The surface that this binder covers is a mixed patch: one face of a helix, a neighboring loop and strand edge, and a charged stretch near the start of the chain. It belongs to a NusG-like N-terminal domain-containing protein from Bacteroidota, and the sequence shown may be only one domain of that protein. The binder is a 75-residue minibinder that lays two helices across the patch.

Target sequence: MTQERDVKARWYLLYTNPRAEKKAEAELVKRGYEVFLPIHKTLKQWSDRKKWVEEPLFKSYIFIYTEIEKQYYDILNVTGIVKFVNFEKNPAVVDPREISLVKLMVGNLGDSIGVEVIDGNWEGEIGDEVQVIAGVLIGTKGKMKYKNGTKFLQIELETMHQTILVSMPQEFVKLIPATN
Starting binder sequence: HMSPEDREEREREKQELIDWLSELFNLANKALEKTKRELKKSGGGKRAERLIKLIRQTMKYMSFIKELITETIKQ

The two are predicted to dock like this:
Amino acid sequence: MTQERDVKARWYLLYTNPRAEKKAEAELVKRGYEVFLPIHKTLKQWSDRKKWVEEPLFKSYIFIYTEIEKQYYDILNVTGIVKFVNFEKNPAVVDPREISLVKLMVGNLGDSIGVEVIDGNWEGEIGDEVQVIAGVLIGTKGKMKYKNGTKFLQIELETMHQTILVSMPQEFVKLIPATN
Amino acid sequence: HMSPEDREEREREKQELIDWLSELFNLANKALEKTKRELKKSGGGKRAERLIKLIRQTMKYMSFIKELITETIKQ
Repeated sequence: MTQERDVKARWYLLYTNPRAEKKAEAELVKRGYEVFLPIHKTLKQWSDRKKWVEEPLFKSYIFIYTEIEKQYYDILNVTGIVKFVNFEKNPAVVDPREISLVKLMVGNLGDSIGVEVIDGNWEGEIGDEVQVIAGVLIGTKGKMKYKNGTKFLQIELETMHQTILVSMPQEFVKLIPATN
Repeated sequence: HMSPEDREEREREKQELIDWLSELFNLANKALEKTKRELKKSGGGKRAERLIKLIRQTMKYMSFIKELITETIKQ
């Protein structure tokens, strides 16, 4: 090699065409990439019945762990991939703790409480900062929000500009005291 | 081949993630022990059933954290 390779694998975020997430994930895996498409079960209700559906937690997004400088164009040639999500003109690097947090959410929430992902501004009371002390997600922090008598743990993922609301019993969280 | 600076940065980031996951595990373990004590004080019935379910959920969460730590070590 005439030049030392600056190789550094990181988590990045891909944006996909609508409803192309699972197909794009399959092709990326076939090409040997490490990818993470968070899937959760949601109960869909029509006027006369309910059924469980497995859907992407974040529509139009796939996480990919790659050495982007070498793989950029190969990844963009996958059908259904539109672009890497950027921050300040460069592909956004996702904090591995956010990846682990999402894995914890989708791996555990089927046993306890509902998850809702919302875009942007959820109108409600200003929420207190809390920490989970029981059940799933113990140790994680967020803000407690209120709407229509229901309490939610609000978690913001900075890279994605997305908000996750987790329906959680009040006794499973504890207020984090404000510093003086 | 990675530079020495890049290798050091990767190992630091890896260790920070392991430390964070380990903190979550420790907090879950403390909550598990508290819930076990509450179960011993319970008189049975629906309260005991809820506490047993919570213990199982907490143990499953802790097991999954261990899996994530293992995955991180292998990266």

The target offered three kinds of chemistry. Its helix from Pro96 to Asn108 presented the greasy residues Leu101 and Leu104 beside the basic Arg97 and Lys103. The loop and strand from Ile133 to Thr140 added Val136, Leu137 and Ile138, along with exposed backbone. The segment from Glu4 to Arg10 was rich in charge, with Val7 as a small nonpolar spot. On the starting binder, helix 1 placed Leu17, Trp20, Leu24 and Ala28 against the first two regions, while helix 2 contributed Leu54, Tyr61, Phe64 and Leu68. Every structure, contact and outcome below was computed by modelling the complex and judging its interface; none was measured in a laboratory.

Trial 1 combined E9D and L24E, both on helix 1. Predicted binding was essentially unchanged, so the starting design remained the current lead. Binder Glu9 had formed a salt bridge with target Lys8; the shorter Asp9 only came near it. Binder Leu24 had rested on target Gly139, whereas Glu24 hydrogen-bonded to the backbone of target Ile138. One polar contact was gained as another was lost, which may be why the changes roughly cancelled.

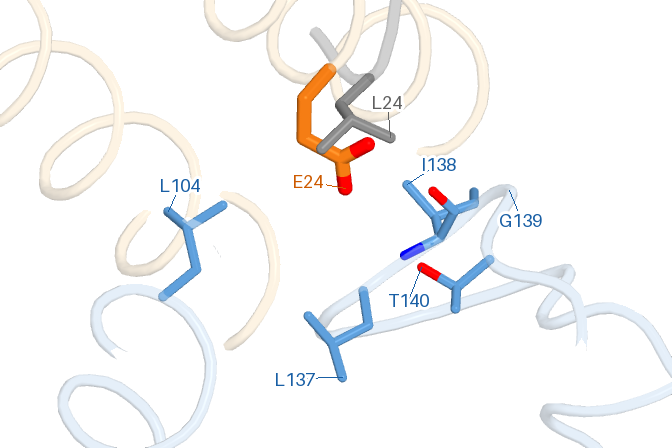
Close-up of L24E near target residues Leu104, Leu137, Ile138, Gly139 and Thr140, with the old side chain in gray, the new one in orange and the target's residues in blue. Only one of the repeated predictions is pictured each time, with dashes for its possible hydrogen bonds; the text counts only contacts that most of the models share.

Trial 2 combined R10F on helix 1 with M59Q on helix 2. The pair was predicted to improve binding, and both changes were carried into the new current lead. Binder Arg10 had sat loosely beside target Lys8 and Tyr65, and Phe10 made only light contact with target Arg10 and Tyr65. Residue 59 had no steady contact with the target before or after. Removing a positive charge from the neighborhood of Lys8 may have helped, but the contacts alone did not account for the gain.

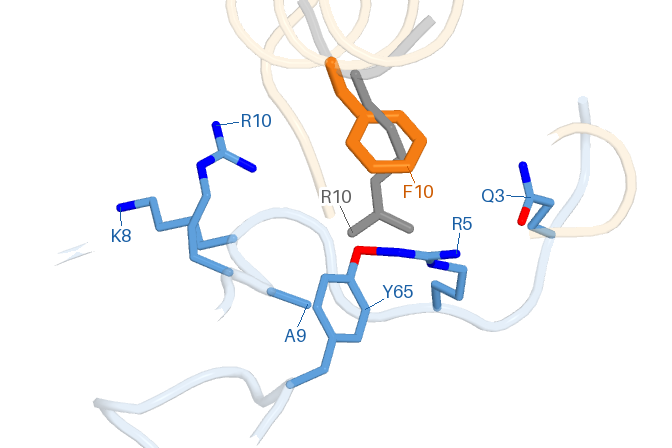
Close-up of R10F with target residues Gln3, Arg5, Lys8, Ala9, Arg10 and Tyr65.

Trial 3 combined E13D and L17I on helix 1. By the model this version was much less likely to bind, and the current lead stood. Binder Glu13 had formed a salt bridge with target Arg10, and Asp13, one carbon shorter, had no steady contact. Binder Leu17 had covered target Pro96 and Arg97, while Ile17 kept only Pro96. Binder Trp20 also lost its contact with Arg97. The shorter acid probably could not hold the salt bridge, though the two changes were not separated.

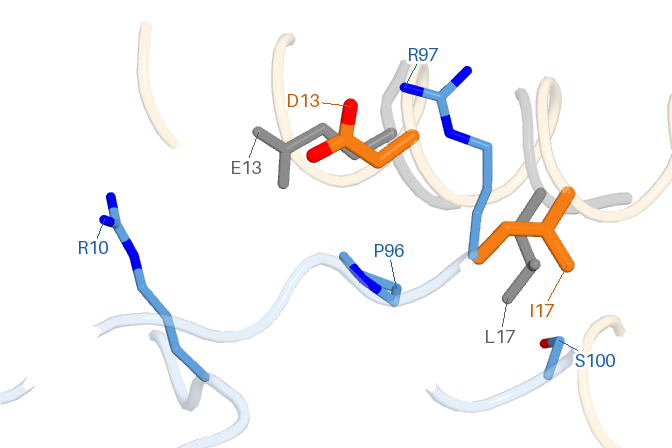
Close-up of L17I and E13D with target residues Arg10, Pro96, Arg97 and Ser100.

Trial 4 moved to helix 2 with L54I and L68T. Predicted affinity was lower, and neither change was kept. Binder Ile54 still lay against target Phe172, as Leu54 had. The visible difference was at residue 68: Leu68 had covered target Ser100, Lys103 and Leu104, but Thr68 reached only the edge of Ser100. Threonine is smaller and more polar than leucine, so a loss of nonpolar contact with Leu104 is a likely, though unisolated, cause.

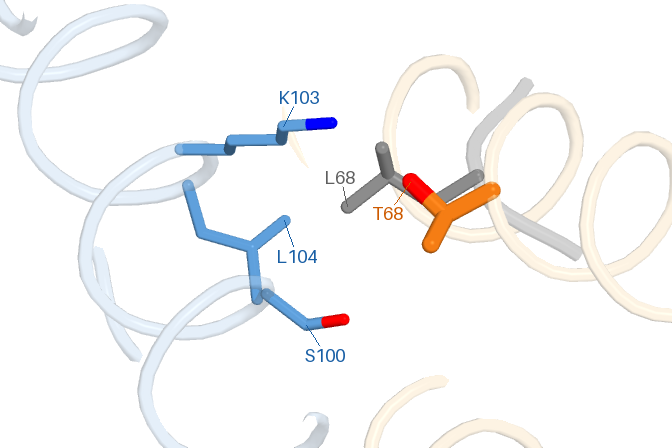
Close-up of L68T with target residues Ser100, Lys103 and Leu104.

Trial 5 combined M2Y, in the loop before helix 1, with W20F on helix 1. Binding was predicted to be stronger, and both changes joined the current lead. Binder Met2 had made no steady contact. Tyr2 settled against target Asp6, Val7 and Lys8 and hydrogen-bonded to target Glu67. Nearby, binder Asp6 now contacted target Lys8, and binder Phe10 contacted target Val7. Phe20 kept the same partners as Trp20, target Arg97 and Leu101. The new contacts gathered around Tyr2, whose ring and hydroxyl can serve both greasy and polar neighbors; that may explain the gain, although W20F was present too.

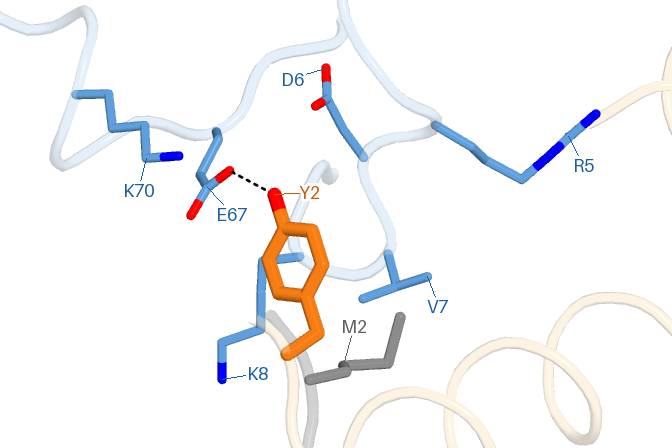
Close-up of M2Y with target residues Arg5, Asp6, Val7, Lys8, Glu67 and Lys70.

Trial 6 combined F64Y and K74R on helix 2. The model rated this variant far less likely to bind, and the current lead was unchanged. Binder Phe64 had rested on target Gly107 and Asn108, while Lys74 had no steady contact with the target. The variant's predicted placement was too uncertain for its contacts to be read, so they could not explain the drop or say which change mattered.

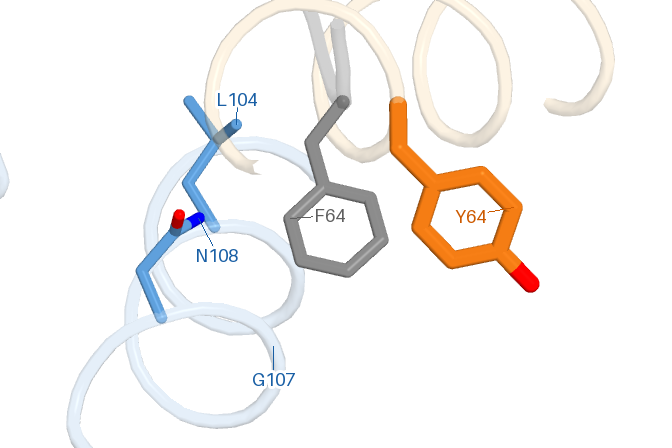
Close-up of F64Y, with the variant laid onto the earlier design's pose, near target residues Leu104, Gly107 and Asn108.

Trial 7 combined F10R and L24F on helix 1. Predicted binding was weaker, and the current lead kept Phe10 and Leu24. Binder Phe24 actually touched more of the target than Leu24 had, reaching Leu101, Leu104, Gly139 and Thr140. At the other site, Phe10 had covered target Arg5 and Val7, whereas Arg10 only brushed Lys8. Binder Tyr2 lost its contacts with Val7 and Lys8 and its hydrogen bond to Glu67, while binder Glu13 gained a salt bridge with Lys8. The loss of nonpolar cover over Val7 may have outweighed the additions.

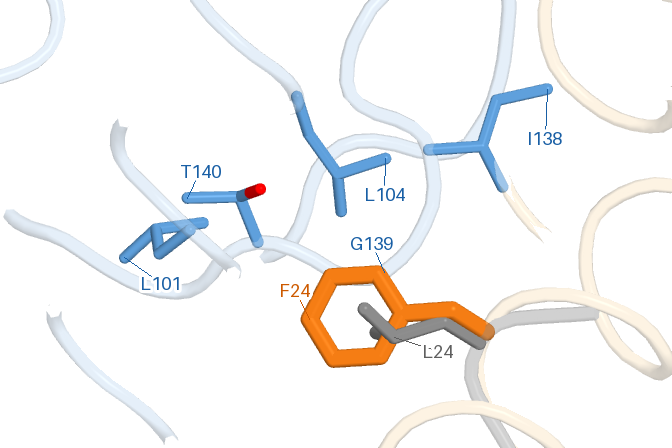
Close-up of L24F with target residues Leu101, Leu104, Ile138, Gly139 and Thr140.

Trial 8 combined F10L and F20W on helix 1. This version was predicted to impair binding, and neither change was retained. Binder Trp20 held the same target partners as Phe20, Arg97 and Leu101. Leu10, by contrast, had no steady contact where Phe10 had covered target Arg5 and Val7. Binder Asp6 lost its contact with Lys8, and binder Ile65 its contact with Leu104. Leucine is nonpolar but smaller than phenylalanine and has no ring, which may have left it short of this spot.

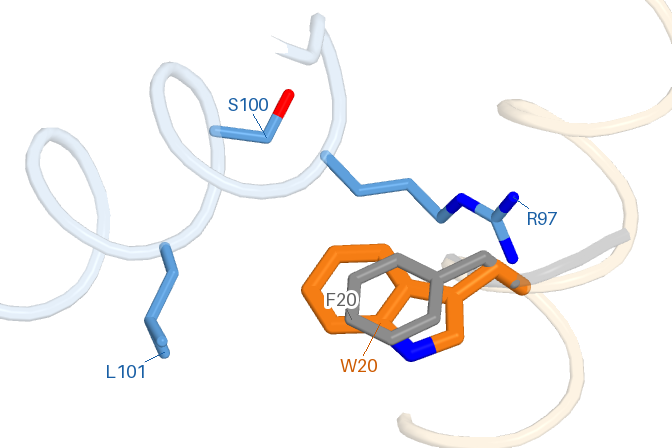
Close-up of F20W with target residues Arg97, Ser100 and Leu101.

Trial 9 combined L17F on helix 1 with K74R near the end of helix 2. Predicted affinity fell sharply, and the current lead stayed as it was. Binder Leu17 had lain over target Pro96 and Arg97; Lys74 had made no steady contact. No trustworthy placement emerged for the variant. The bulkier Phe17 may have fitted poorly, but the model gave no contacts to test that idea, and K74R remained a possible contributor.

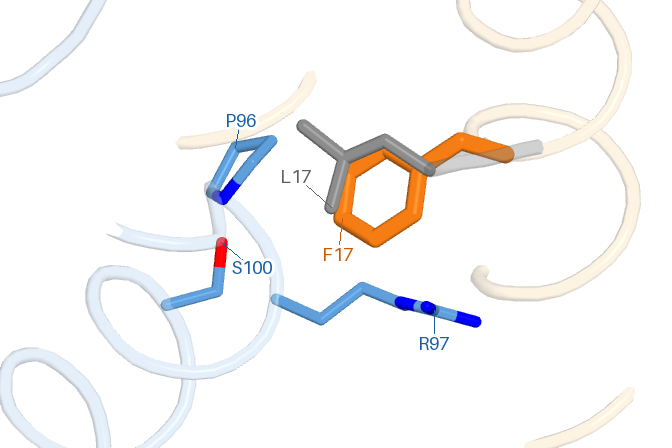
Close-up of L17F, with the variant laid onto the earlier design's pose, near target residues Pro96, Arg97 and Ser100.

Trial 10 combined E13Q on helix 1 with Q75Y in the loop at the binder's end. By the model the result was much less likely to bind, and neither change was carried forward. Binder Glu13 had formed a salt bridge with target Arg10, but Gln13 only grazed that residue, and binder Glu9 lost its own salt bridge to Arg10. Tyr75 exchanged Gln75's contact with target Arg5 for a hydrogen bond to target Glu34 and contact with Tyr65. Glutamine carries no charge, so the loss of ionic pairing with Arg10 is a plausible reason.

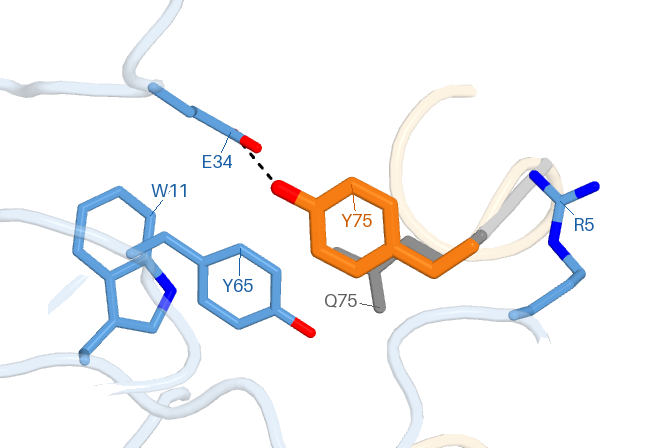
Close-up of Q75Y with target residues Arg5, Trp11, Glu34 and Tyr65.

Trial 11 combined L27K on helix 1 with F64Q on helix 2. Binding was predicted to improve, and both changes entered the new current lead. Residue 27 sat at the fringe of target Gln131, Ile138 and Gly139 before and after. Binder Phe64 had rested on target Gly107 and Asn108; Gln64 hydrogen-bonded to Asn108 and to the backbone of Gly107. Binder Lys60 also gained a hydrogen bond to the Gly107 backbone, while Tyr61 gave up contacts with Asn108 and took up one with Val136. Glutamine's polar side chain plausibly suited this polar spot better, though L27K could have contributed.

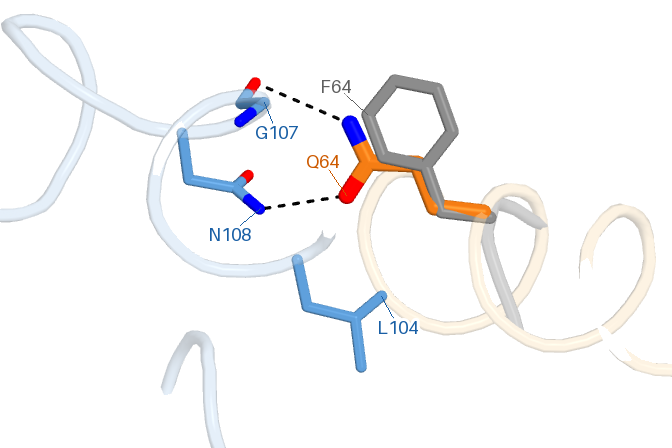
Close-up of F64Q with target residues Leu104, Gly107 and Asn108.

Trial 12 combined F10M and L24W on helix 1. Predicted binding was far weaker, and the current lead retained Phe10 and Leu24. Before the changes, Phe10 had covered target Val7 and Leu24 had rested on target Gly139. The variant's position on the target could not be predicted reliably, so the contacts offered no explanation and no way to divide the blame.

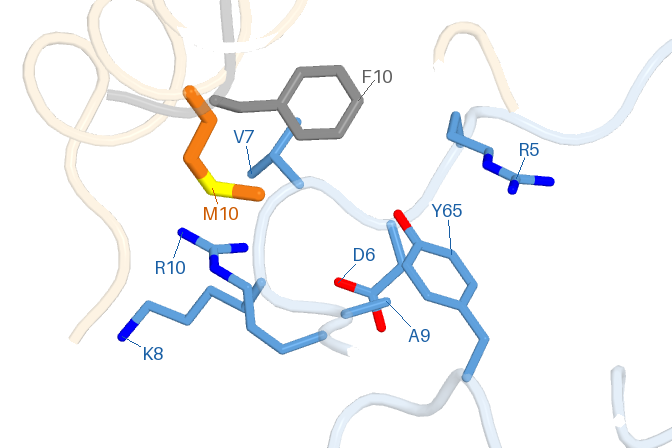
Close-up of F10M, with the variant laid onto the earlier design's pose, near target residues Arg5, Asp6, Val7, Lys8, Ala9, Arg10 and Tyr65.

Trial 13 combined Q57H and Y61F on helix 2. The pair was predicted to impair binding severely, and neither was kept. Binder Gln57 had hydrogen-bonded to target Ser112, whereas His57 lay against Asp111 instead. Phe61 preserved Tyr61's contacts with target Leu104, Val136, Leu137 and Ile138 but lost the hydrogen bond to the backbone of Ile138. Phenylalanine lacks tyrosine's hydroxyl, so that bond could not form. Both sites lost a hydrogen bond, and their shares could not be separated.

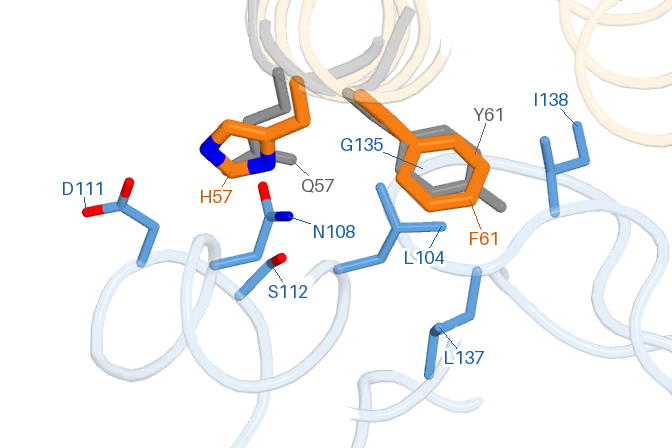
Close-up of Y61F and Q57H with target residues Leu104, Asn108, Asp111, Ser112, Gly135, Leu137 and Ile138.

Trial 14 combined F20E on helix 1 with E71D on helix 2. Predicted affinity was far lower, and the current lead was untouched. Binder Phe20 had covered target Arg97 and Leu101, while Glu71 had only skirted Lys103. Again the variant had no dependable predicted placement. A charged Glu20 would be a poor match for greasy Leu101, which may have contributed, but the contacts could not confirm it.

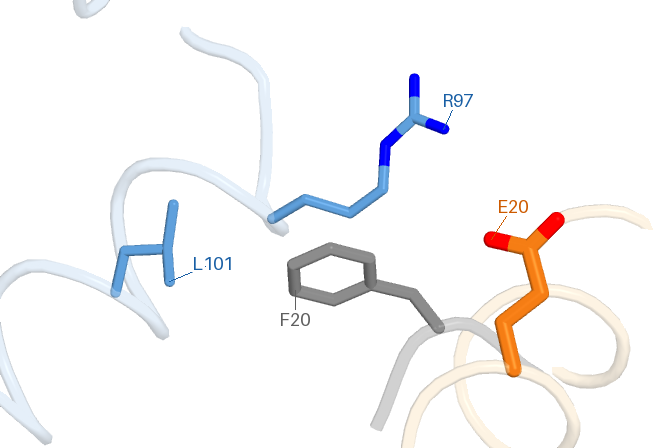
Close-up of F20E, with the variant laid onto the earlier design's pose, near target residues Arg97 and Leu101.

Trial 15 combined F10E and K27R on helix 1. Binding was predicted to be weaker, and the current lead kept Phe10 and Lys27. Binder Arg27 rested on target Gly139 more firmly than Lys27 had. Glu10, however, had no steady contact, where Phe10 had covered Val7. Binder Tyr2 lost its hydrogen bond to target Asp6 and its contact with Lys8, and binder Asp6 lost a salt bridge to Lys8, though binder Glu13 gained one there. Replacing a nonpolar ring with a charged side chain probably cost the cover over Val7.

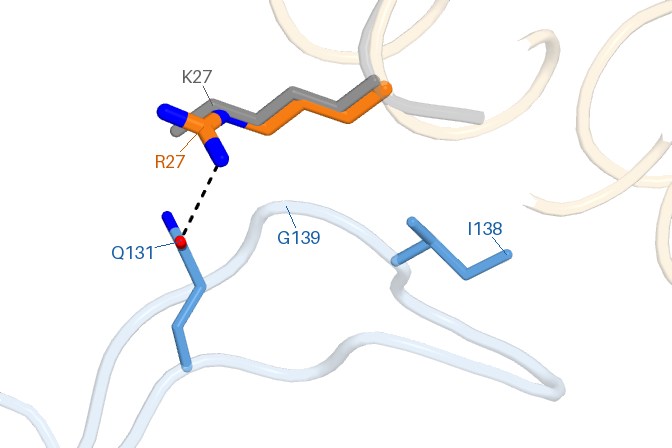
Close-up of K27R with target residues Gln131, Ile138 and Gly139.

The best design overall was the one from trial 11, carrying M2Y, R10F, W20F, L27K, M59Q and F64Q. Its binding was predicted to be far stronger than that of the starting design.

Best binder sequence: HYSPEDREEFEREKQELIDFLSELFNKANKALEKTKRELKKSGGGKRAERLIKLIRQTQKYMSQIKELITETIKQ

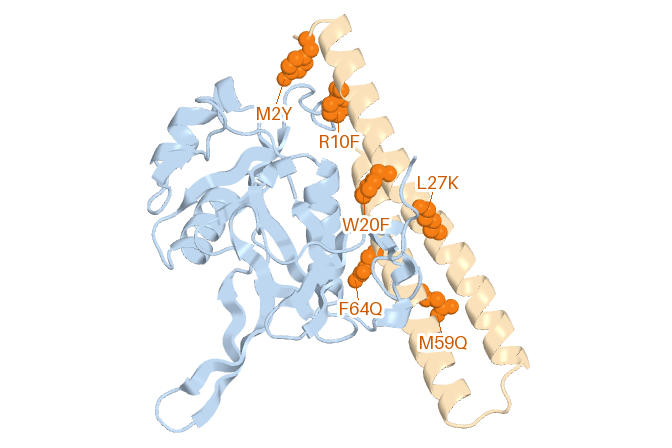
The whole final complex, with the target in pale blue, the binder in pale orange and the side chains that differ from the start shown as orange spheres.

For this target, the predictions favored a binder that matched each region's chemistry. Against the charged segment near the start of the target, they favored aromatic residues at binder positions 2 and 10: Tyr2 for mixed polar and nonpolar contact, and Phe10 over Val7. Arg, Leu, Met and Glu at position 10 all appeared in weaker predictions, though always beside a second change. Glu13 was favored for its salt bridge with target Arg10; both the shorter Asp and the uncharged Gln came with large losses, again in pairs.

Along the target's helix, Leu17 over Pro96 and Arg97 and Leu68 near Leu104 were the favored nonpolar contacts. Position 20 called for an aromatic side chain over Arg97 and Leu101; Phe and Trp made the same contacts there, and the choice between them was never isolated. Position 24 was less clear: Glu came out level with Leu, while Phe and Trp appeared only in weaker pairs.

On helix 2, Tyr61 was favored for combining greasy contact with a hydrogen bond to the Ile138 backbone, and Gln57 for its bond to Ser112. Gln64 suited the polar spot at Gly107 and Asn108. The predictions advise against trimming the nonpolar contacts, removing the acid at position 13, or judging a change by added contact alone, since Phe24 touched more of the target in a design predicted to bind less well.